# Side chains at the interface of a DUF1905 minibinder

The target was a DUF1905 domain-containing protein from Bacteroidota.

Target sequence: MENQQLIFKTELLLAGKTATGVEVPAEVVNKLGNTKNPLVKVTINGYTYPSSISVRNGIFMIPVSAEVRENAGIKSGEMIEVGVILDNQPRVIEVPTDFRDALDKSPDAKQHFAILSNSNKKYFIASIEQAKTPEARNRRIEKAIVDLEQKKKL

Starting binder sequence: SREERIAILSDMIWDYPIMISEVEEEMIQYKKRGELSEEVSDRLLRMKAILEDMRDKTRELLQAQ

In silico complex, binder last:
């Protein structure tokens, strides 16, 4: 029996200076379950991303980042259809093959990377993936390995 | 009290996604201006990672209440 996606329509609201989010109807939250801040997968215009539901003053909200807005092709003020489903899976970090190969060649770097938080792992991967040329990418991988061997903190 | 701790943690959980989104928007603006150097990119990526780590740890504390 599979966890079923729940769908609702709402406005993409400005939640800060530039931040946006969507309000989640209480009935949708109730159908998802009763944890205080459930982890969810959210789908908008075919784009799916991990998130969570937060609460303040009885209002339930899912943040919608600038990256999500760009990938889903939406902007604040639009009425959008939002799909939400509980995310019961461990949040697994996908390590690019070339970075994984480099880690495999350095036991000290590999050991240190393995114990990092997911956010710190994502930092290294994002730094590598922002490289625009293969030469820059390789330099960033080499720097990441050195930093990990030296056990540098962010 | 437990209620006060929950309220504080909930406010933090509400605020971190806002802060993260604003870092991401700043990155987009630097990129549009052609000003997203490696140094600026690294600084903003580090800031984002710190905020995400704080959000995740705060969520863990809230779940333990």
């Amino acid at each position: 029996m599979e966890n079923q996606q729940l769908i609702f329509k709402t406005e993409l609201l400005l939640a800060g200076k530039t931040a946006t989010g969507v309000e989640v109807p209480a009935e949708v939250v109730n159908k998802l379950g009763n944890t205080k801040n459930p982890l969810v997968k959210v789908t908008i215009n075919g784009y799916t991303y991990p998130s969570s539901i937060s609460v303040r003053n009885g209002i339930f909200m899912i943040p919608v980042s600038a990256e999500v807005r760009e990938n889903a092709g939406i902007k604040s003020g639009e009425m959008i259809e939002v799909g939400v489903i509980l995310d019961n899976q461990p949040r697994v970090i996908e390590v690019p093959t070339d970075f994984r190969d480099a880690l495999d060649k350095s036991p000290d770097a590999k050991q240190h990377f393995a114990i990092l938080s997911n956010s710190n792992k994502k930092y290294f991967i994002a730094s590598i993936e922002q490289a625009k040329t293969p030469e820059a990418r390789n330099r960033r991988i080499e720097k990441a390995i050195v930093d990990l061997e030296q056990k540098k903190k962010l | 009290s437990r209620e006060e701790r929950i309220a504080i943690l909930s406010d933090m959980i509400w605020d971190y996604p806002i802060m993260i989104s604003e870092v991401e928007e700043e990155m987009i603006q630097y990129k549009k201006r052609g000003e997203l150097s490696e140094e600026v990119s690294d600084r903003l990526l580090r800031m984002k990672a710190i905020l995400e780590d704080m959000r995740d740890k705060t969520r863990e504390l809230l779940q333990a209440q």

All structures were generated by computation, and every effect on binding was predicted from them rather than measured.

## Along the two helices

The mutant E25T, in the binder's first helix, ranked about level with the starting design, which remained the template, the best design so far and the basis for each comparison. The glutamate had rested against target T18 and formed a salt bridge with target R69. Threonine gave up the bridge but added a hydrogen bond to T18, while binder I18 lost touch with target A19. The new bond may have offset these losses.

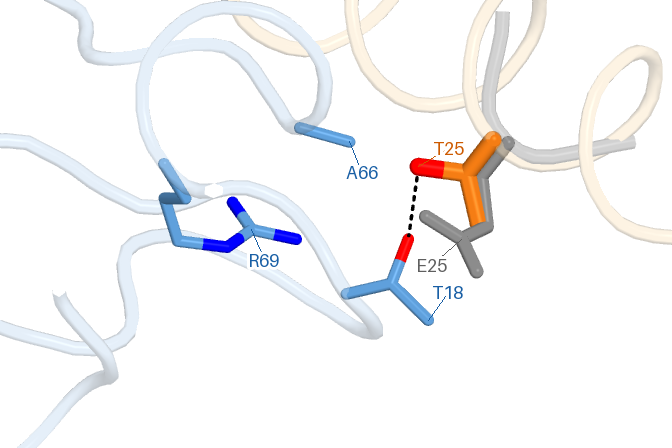
E25T beside target T18, A66 and R69, with the old side chain in gray, the new one in orange and target residues in blue. In every panel, a dashed line is a polar contact in that particular model; the text goes by what most predictions agree on, which may be fewer bonds.

S10A, earlier in the same helix, was predicted to bind worse. Serine had only grazed target V55, and alanine made no consistent contact. Elsewhere, binder K48 gained a salt bridge with target E67, and binder E22 lost its hydrogen bond to the backbone of target K17. Alanine generally suits helices, so the result suggested that a polar group or greater reach mattered more here.

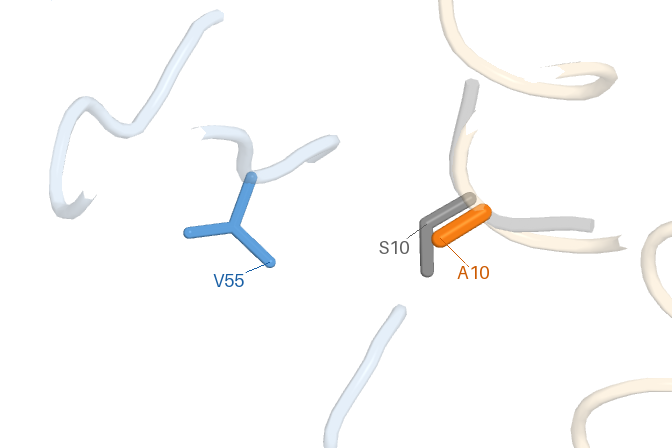
S10A next to target V55.

In the second helix, D53E left predicted affinity essentially unchanged and was not kept. Aspartate had hydrogen-bonded to target S117 and S119, whereas glutamate, one carbon longer, merely brushed those serines and target N120. The two bonds apparently added little, at least while the negative charge was preserved.

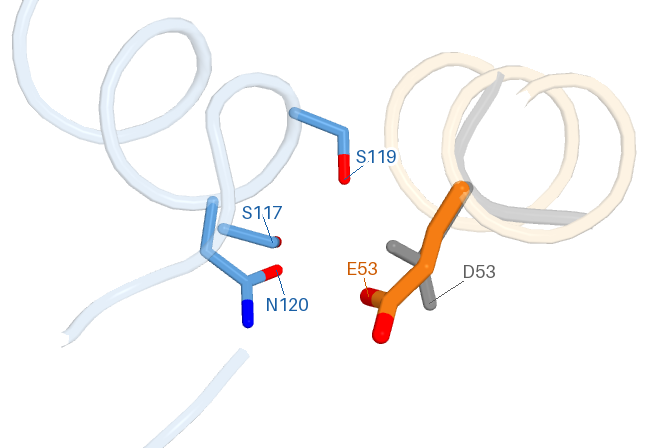
D53E with target S117, S119 and N120.

The first-helix substitution E24R ranked far lower than the template. Binder E24 had sat near target E67, so reversing its charge could in principle have turned repulsion into attraction. The mutant, however, could not be placed reliably on the target, leaving no contacts from which to explain the drop.

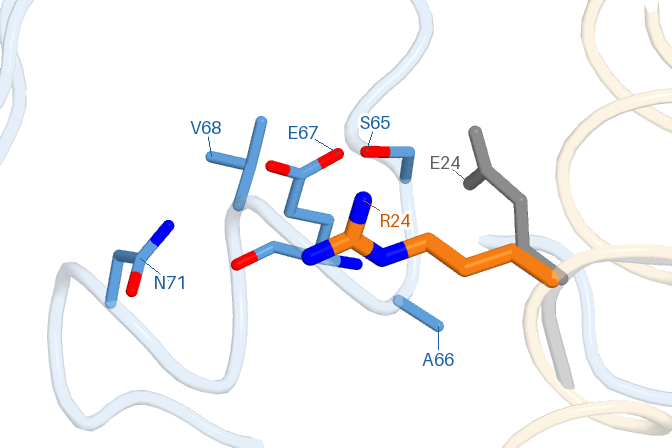
E24R laid onto the template's pose, near target S65, A66, E67 and N71.

L62T, near the end of the second helix, was expected to hurt badly. Leucine had lain against target K36, whose long hydrocarbon stem can partner a nonpolar side chain. Threonine is shorter, more polar and less suited to a helix. Any of these differences might have mattered, but the mutant's binding position was too uncertain to tell.

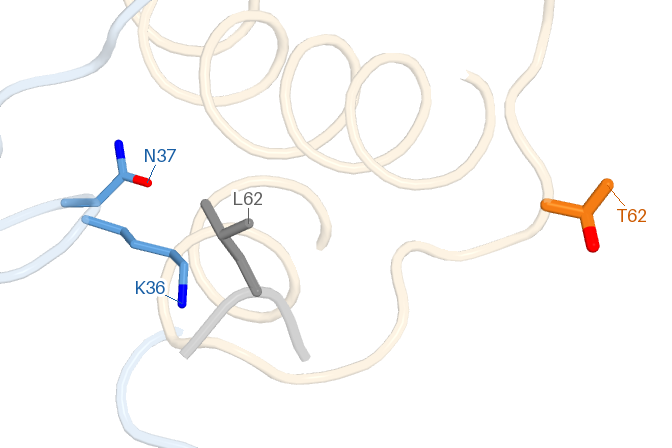
L62T overlaid on the template's pose, beside target K36 and N37.

Next door, Q63Y was predicted to bind about as well as the template, which stayed unchanged. Glutamine had skimmed target T35, K36 and N37, and tyrosine made a hydrogen bond to the N37 backbone. Meanwhile, binder R59 lost its own bond and packing with N37 and bonded to target S52 instead. The contacts seemed to have been redistributed with little net gain.

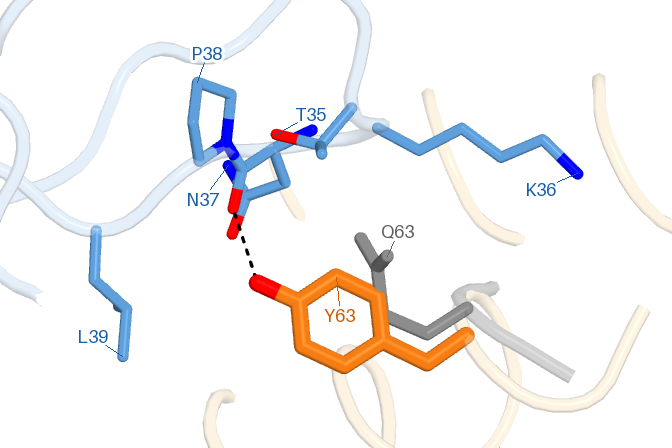
Q63Y along the target stretch from T35 to L39.

## The face of the first helix

P17N ranked higher and became the new template. Both proline and asparagine sat against target P63, so the differences lay elsewhere. Binder S10 gained a hydrogen bond to the backbone of target V55, and binder W14 gained contact with target A15 and I62, although binder R59 stopped packing against target N37. Proline lacks the backbone NH that a regular helix needs, and replacing it plausibly let the neighboring residues settle better against the target.

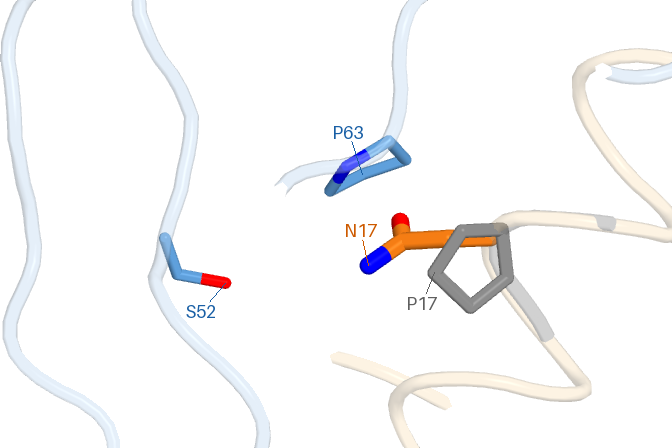
P17N with target S52 and P63.

I28Y made no appreciable difference to predicted affinity and was set aside. Isoleucine had touched target A66, and the larger tyrosine reached target E70 as well. Further along the helix, binder W14 shifted from target A15 and I62 toward V55 and I59, binder D11 gained a backbone hydrogen bond with target R56, and binder S10 lost its bond to target V55. A wider footprint at position 28 thus brought no evident advantage.

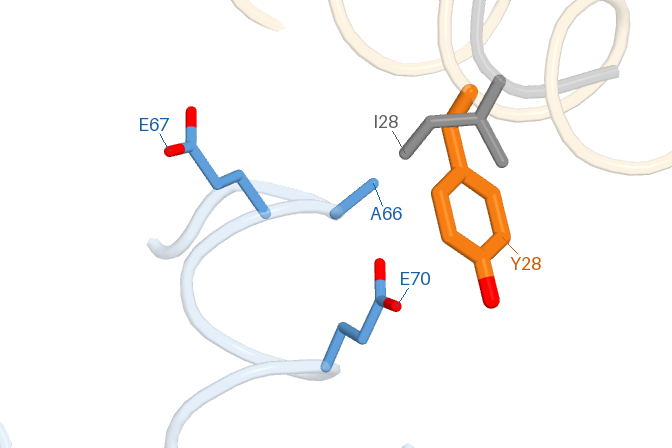
I28Y facing target A66, E67 and E70.

The mutant S10Q was predicted to bind better, and the template now carried S10Q/P17N. In place of serine's hydrogen bond to the backbone of target V55, glutamine lay against V55 and bonded to target N37. Binder D11 gained a backbone hydrogen bond with target R56, and binder W14 exchanged target A15, I62 and P63 for V55 and I59. Similar shifts had accompanied I28Y without benefit, which pointed to glutamine's own contacts as the likelier cause. Together with the alanine result, this suggested a site suited to a long, polar side chain.

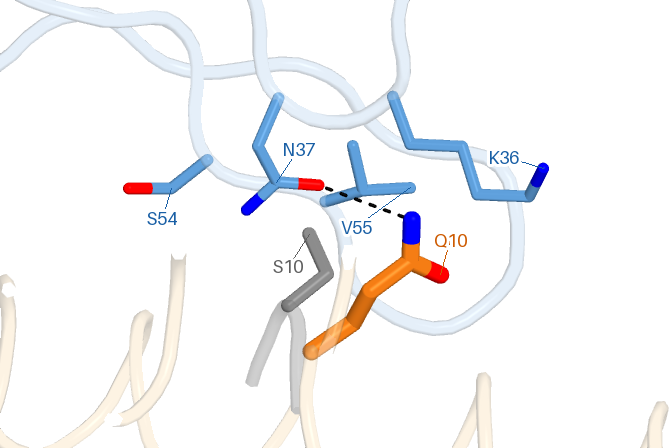
S10Q among target K36, N37, S54 and V55.

Predicted affinity was lower for I18F. Phenylalanine kept isoleucine's contact with target A15 and extended to G16 in the same loop. However, the hydrogen bonds from binder Q10 to target N37 and from binder N17 to target S54, both present in the template, disappeared. Target N37 also lost contact with binder L62, while gaining a bond and packing from binder R59. The rigid ring may have nudged the helix away from its polar partners.

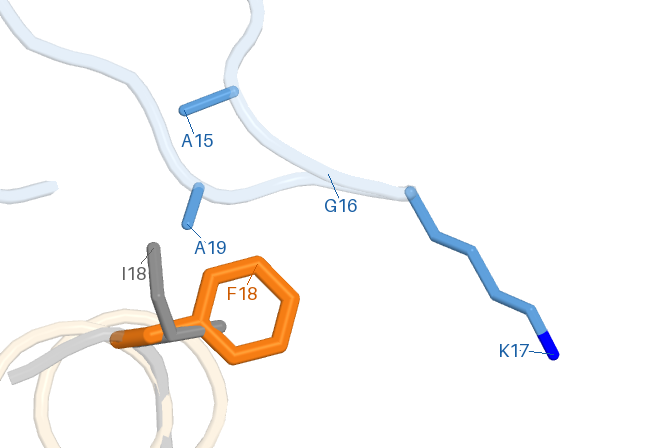
I18F against target A15, G16, K17 and A19.

## The binder's acidic side chains

E52L, in the second helix, was predicted to bind far worse. Glutamate had formed a salt bridge with target K122, whereas leucine made only glancing contact with target S119. On the other helix, binder Q10 and N17 again lost their bonds to target N37 and S54. The charge pair probably helped to hold the whole binder in position, something a nonpolar side chain could not do beside this lysine.

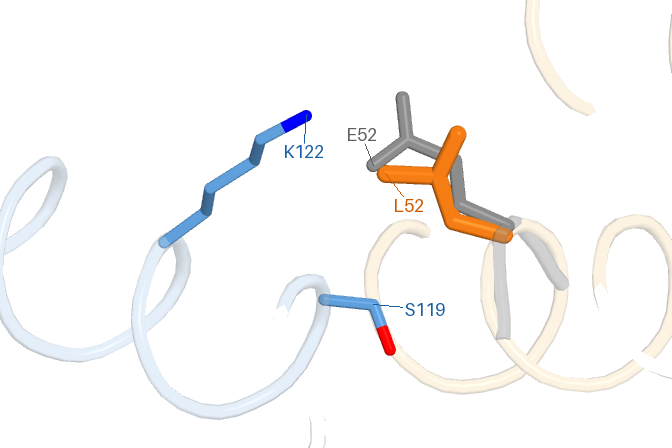
E52L near target S119 and K122.

Back in the first helix, E24Y ranked far lower. In this template, glutamate scarcely touched target S65. Tyrosine settled against target A66 and E67, but the bond from binder Q10 to target N37 was lost. These contacts did not readily explain so large a fall. Since arginine had also fared badly, position 24 may have needed its negative charge or lacked room for a bulky side chain.

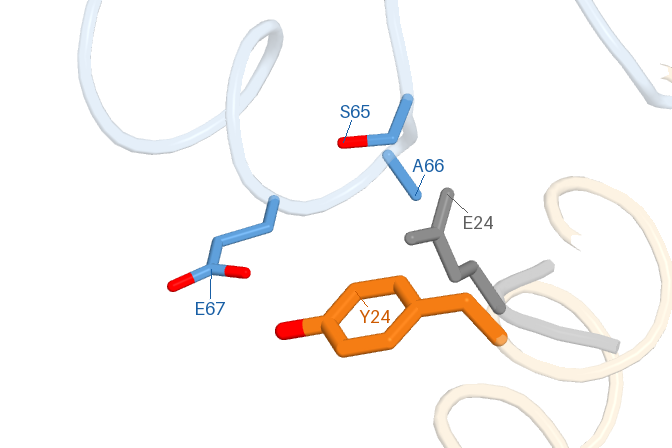
E24Y beside target S65, A66 and E67.

The substitution D11M, also in the first helix, was expected to hurt severely. Aspartate had held target R56 through both a salt bridge and a backbone hydrogen bond, and methionine simply leaned against that arginine. With no other contacts changing, the likeliest reading was that nonpolar packing could not replace the charged, directional interaction.

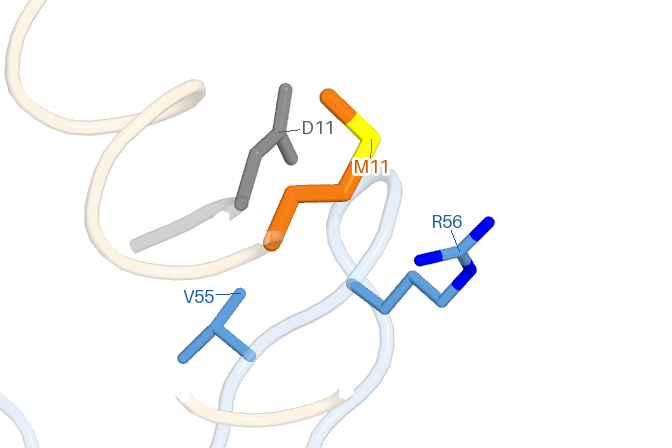
D11M with target V55 and R56.

## The first helix and the connecting loop

I13Y ranked about the same as the template and was not carried forward. Isoleucine had been only just within reach of target N37 and S54. Tyrosine made contact with both and with target S52, to which it also formed a hydrogen bond. There was evidently room for a ring, but the contacts did not reveal why filling it brought no gain.

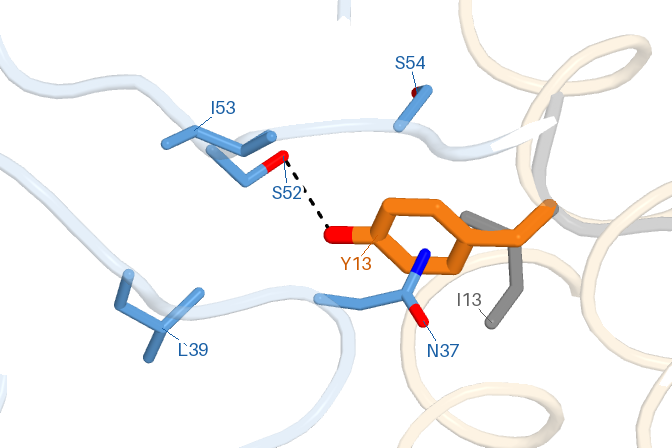
I13Y among target N37, L39, S52 and S54.

With I28M, predicted affinity was higher, and this substitution joined S10Q/P17N in the template. Methionine rested on target A66 just as isoleucine had, so the contacts alone did not explain the improvement. Its flexible, unbranched chain may have fitted the small alanine surface better than either branched isoleucine or the flat ring of tyrosine.

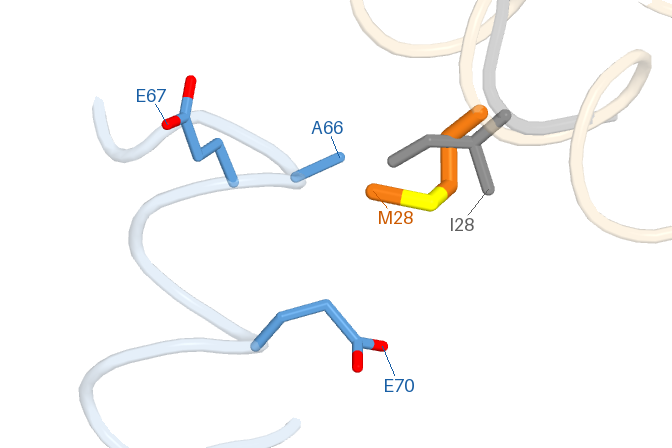
I28M opposite target A66, E67 and E70.

N17K was predicted to bind worse than this new template. Asparagine had hydrogen-bonded to target S54. Lysine did so too, added bonds to the side chain and backbone of target S52, and touched target P63. Binder W14 moved from target V55 toward I62 and P63, and binder I18 reached target A19, but binder Q10 lost its bond to target N37 and binder D11 its backbone bond with target R56. The long, positive side chain seemed to have gained local contacts at the expense of more useful ones nearby.

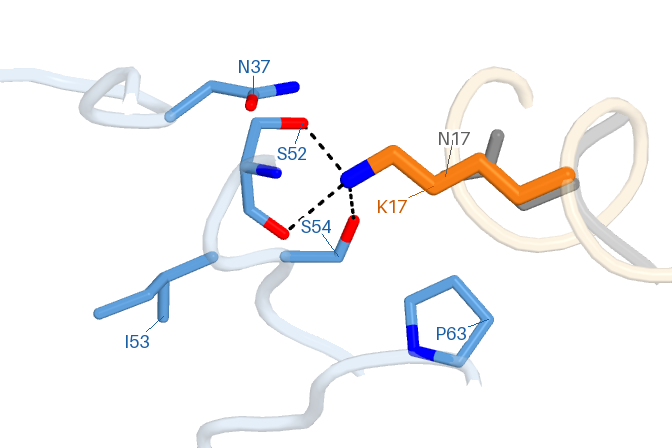
N17K with target N37, S52, S54 and P63.

At the same position, N17D was expected neither to help nor to hurt, and asparagine stayed. Aspartate lost the hydrogen bond to target S54 and lay against target P63, while binder I18 picked up target M61. The S54 bond therefore looked dispensable. Across the residues tried here, the pattern fitted a preference for a short side chain on a helix uninterrupted by proline.

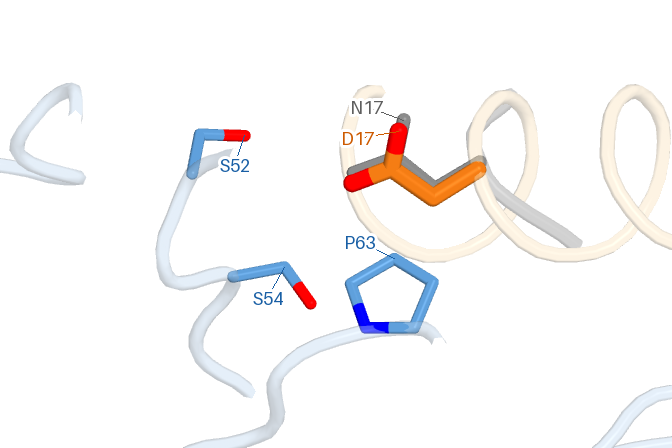
N17D near target S52, S54 and P63.

L36F, in the loop between the binder's helices, ranked on a par with the template and was not adopted. Leucine had lightly brushed target Q130 and K132, and phenylalanine made fuller contact with Q130. In exchange, binder S41 lost its hydrogen bond to that glutamine, and binder N17 lost its bond to target S54. The gain and losses may have roughly cancelled.

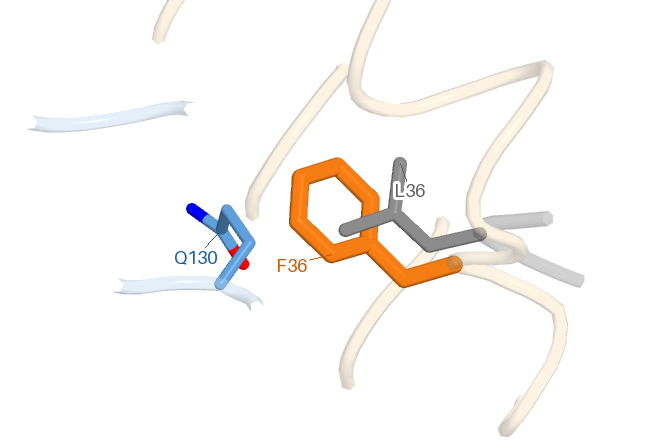
L36F next to target Q130.

## The interface as a whole

The best design carried S10Q/P17N/I28M. It ranked far higher than the starting binder, and its interface was modelled with confidence.

Final binder sequence: SREERIAILQDMIWDYNIMISEVEEEMMQYKKRGELSEEVSDRLLRMKAILEDMRDKTRELLQAQ

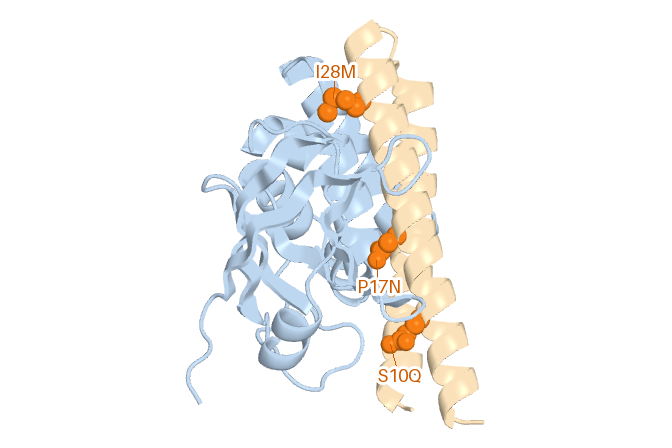
The final complex, with the target in pale blue, the binder in pale orange and the side chains that differ from the start as orange spheres.

The predictions favored an acidic anchor on each helix, with binder D11 paired to target R56 and binder E52 to target K122. They also favored leucine at binder position 62, against target K36 and N37, and glutamate at position 24, despite its sparse contacts.

Several other binder residues contributed to the modelled interface but were never substituted, so their importance remained an inference. Binder W14 covered target S54, V55, R56, I59 and M61, and binder L45 lay against target Y123, A126 and Q130. Binder D15 and E38 formed salt bridges with target R56 and R140, respectively, and binder E22 bonded to the target loop from K17 to A19.

Along the binder's first helix, the predictions preferred a long, polar glutamine at position 10, a short asparagine or aspartate at 17, isoleucine over phenylalanine at 18, and a flexible methionine at 28. Binder positions 13, 25, 36, 53 and 63 tolerated the substitution tried at each without benefiting. The predictions argued against nonpolar replacements for the acidic anchors, arginine or tyrosine at 24, threonine at 62, alanine at 10, and proline or lysine at 17. No added aromatic ring raised predicted affinity, so extra bulk was best avoided wherever it disturbed the existing hydrogen bonds around binder Q10.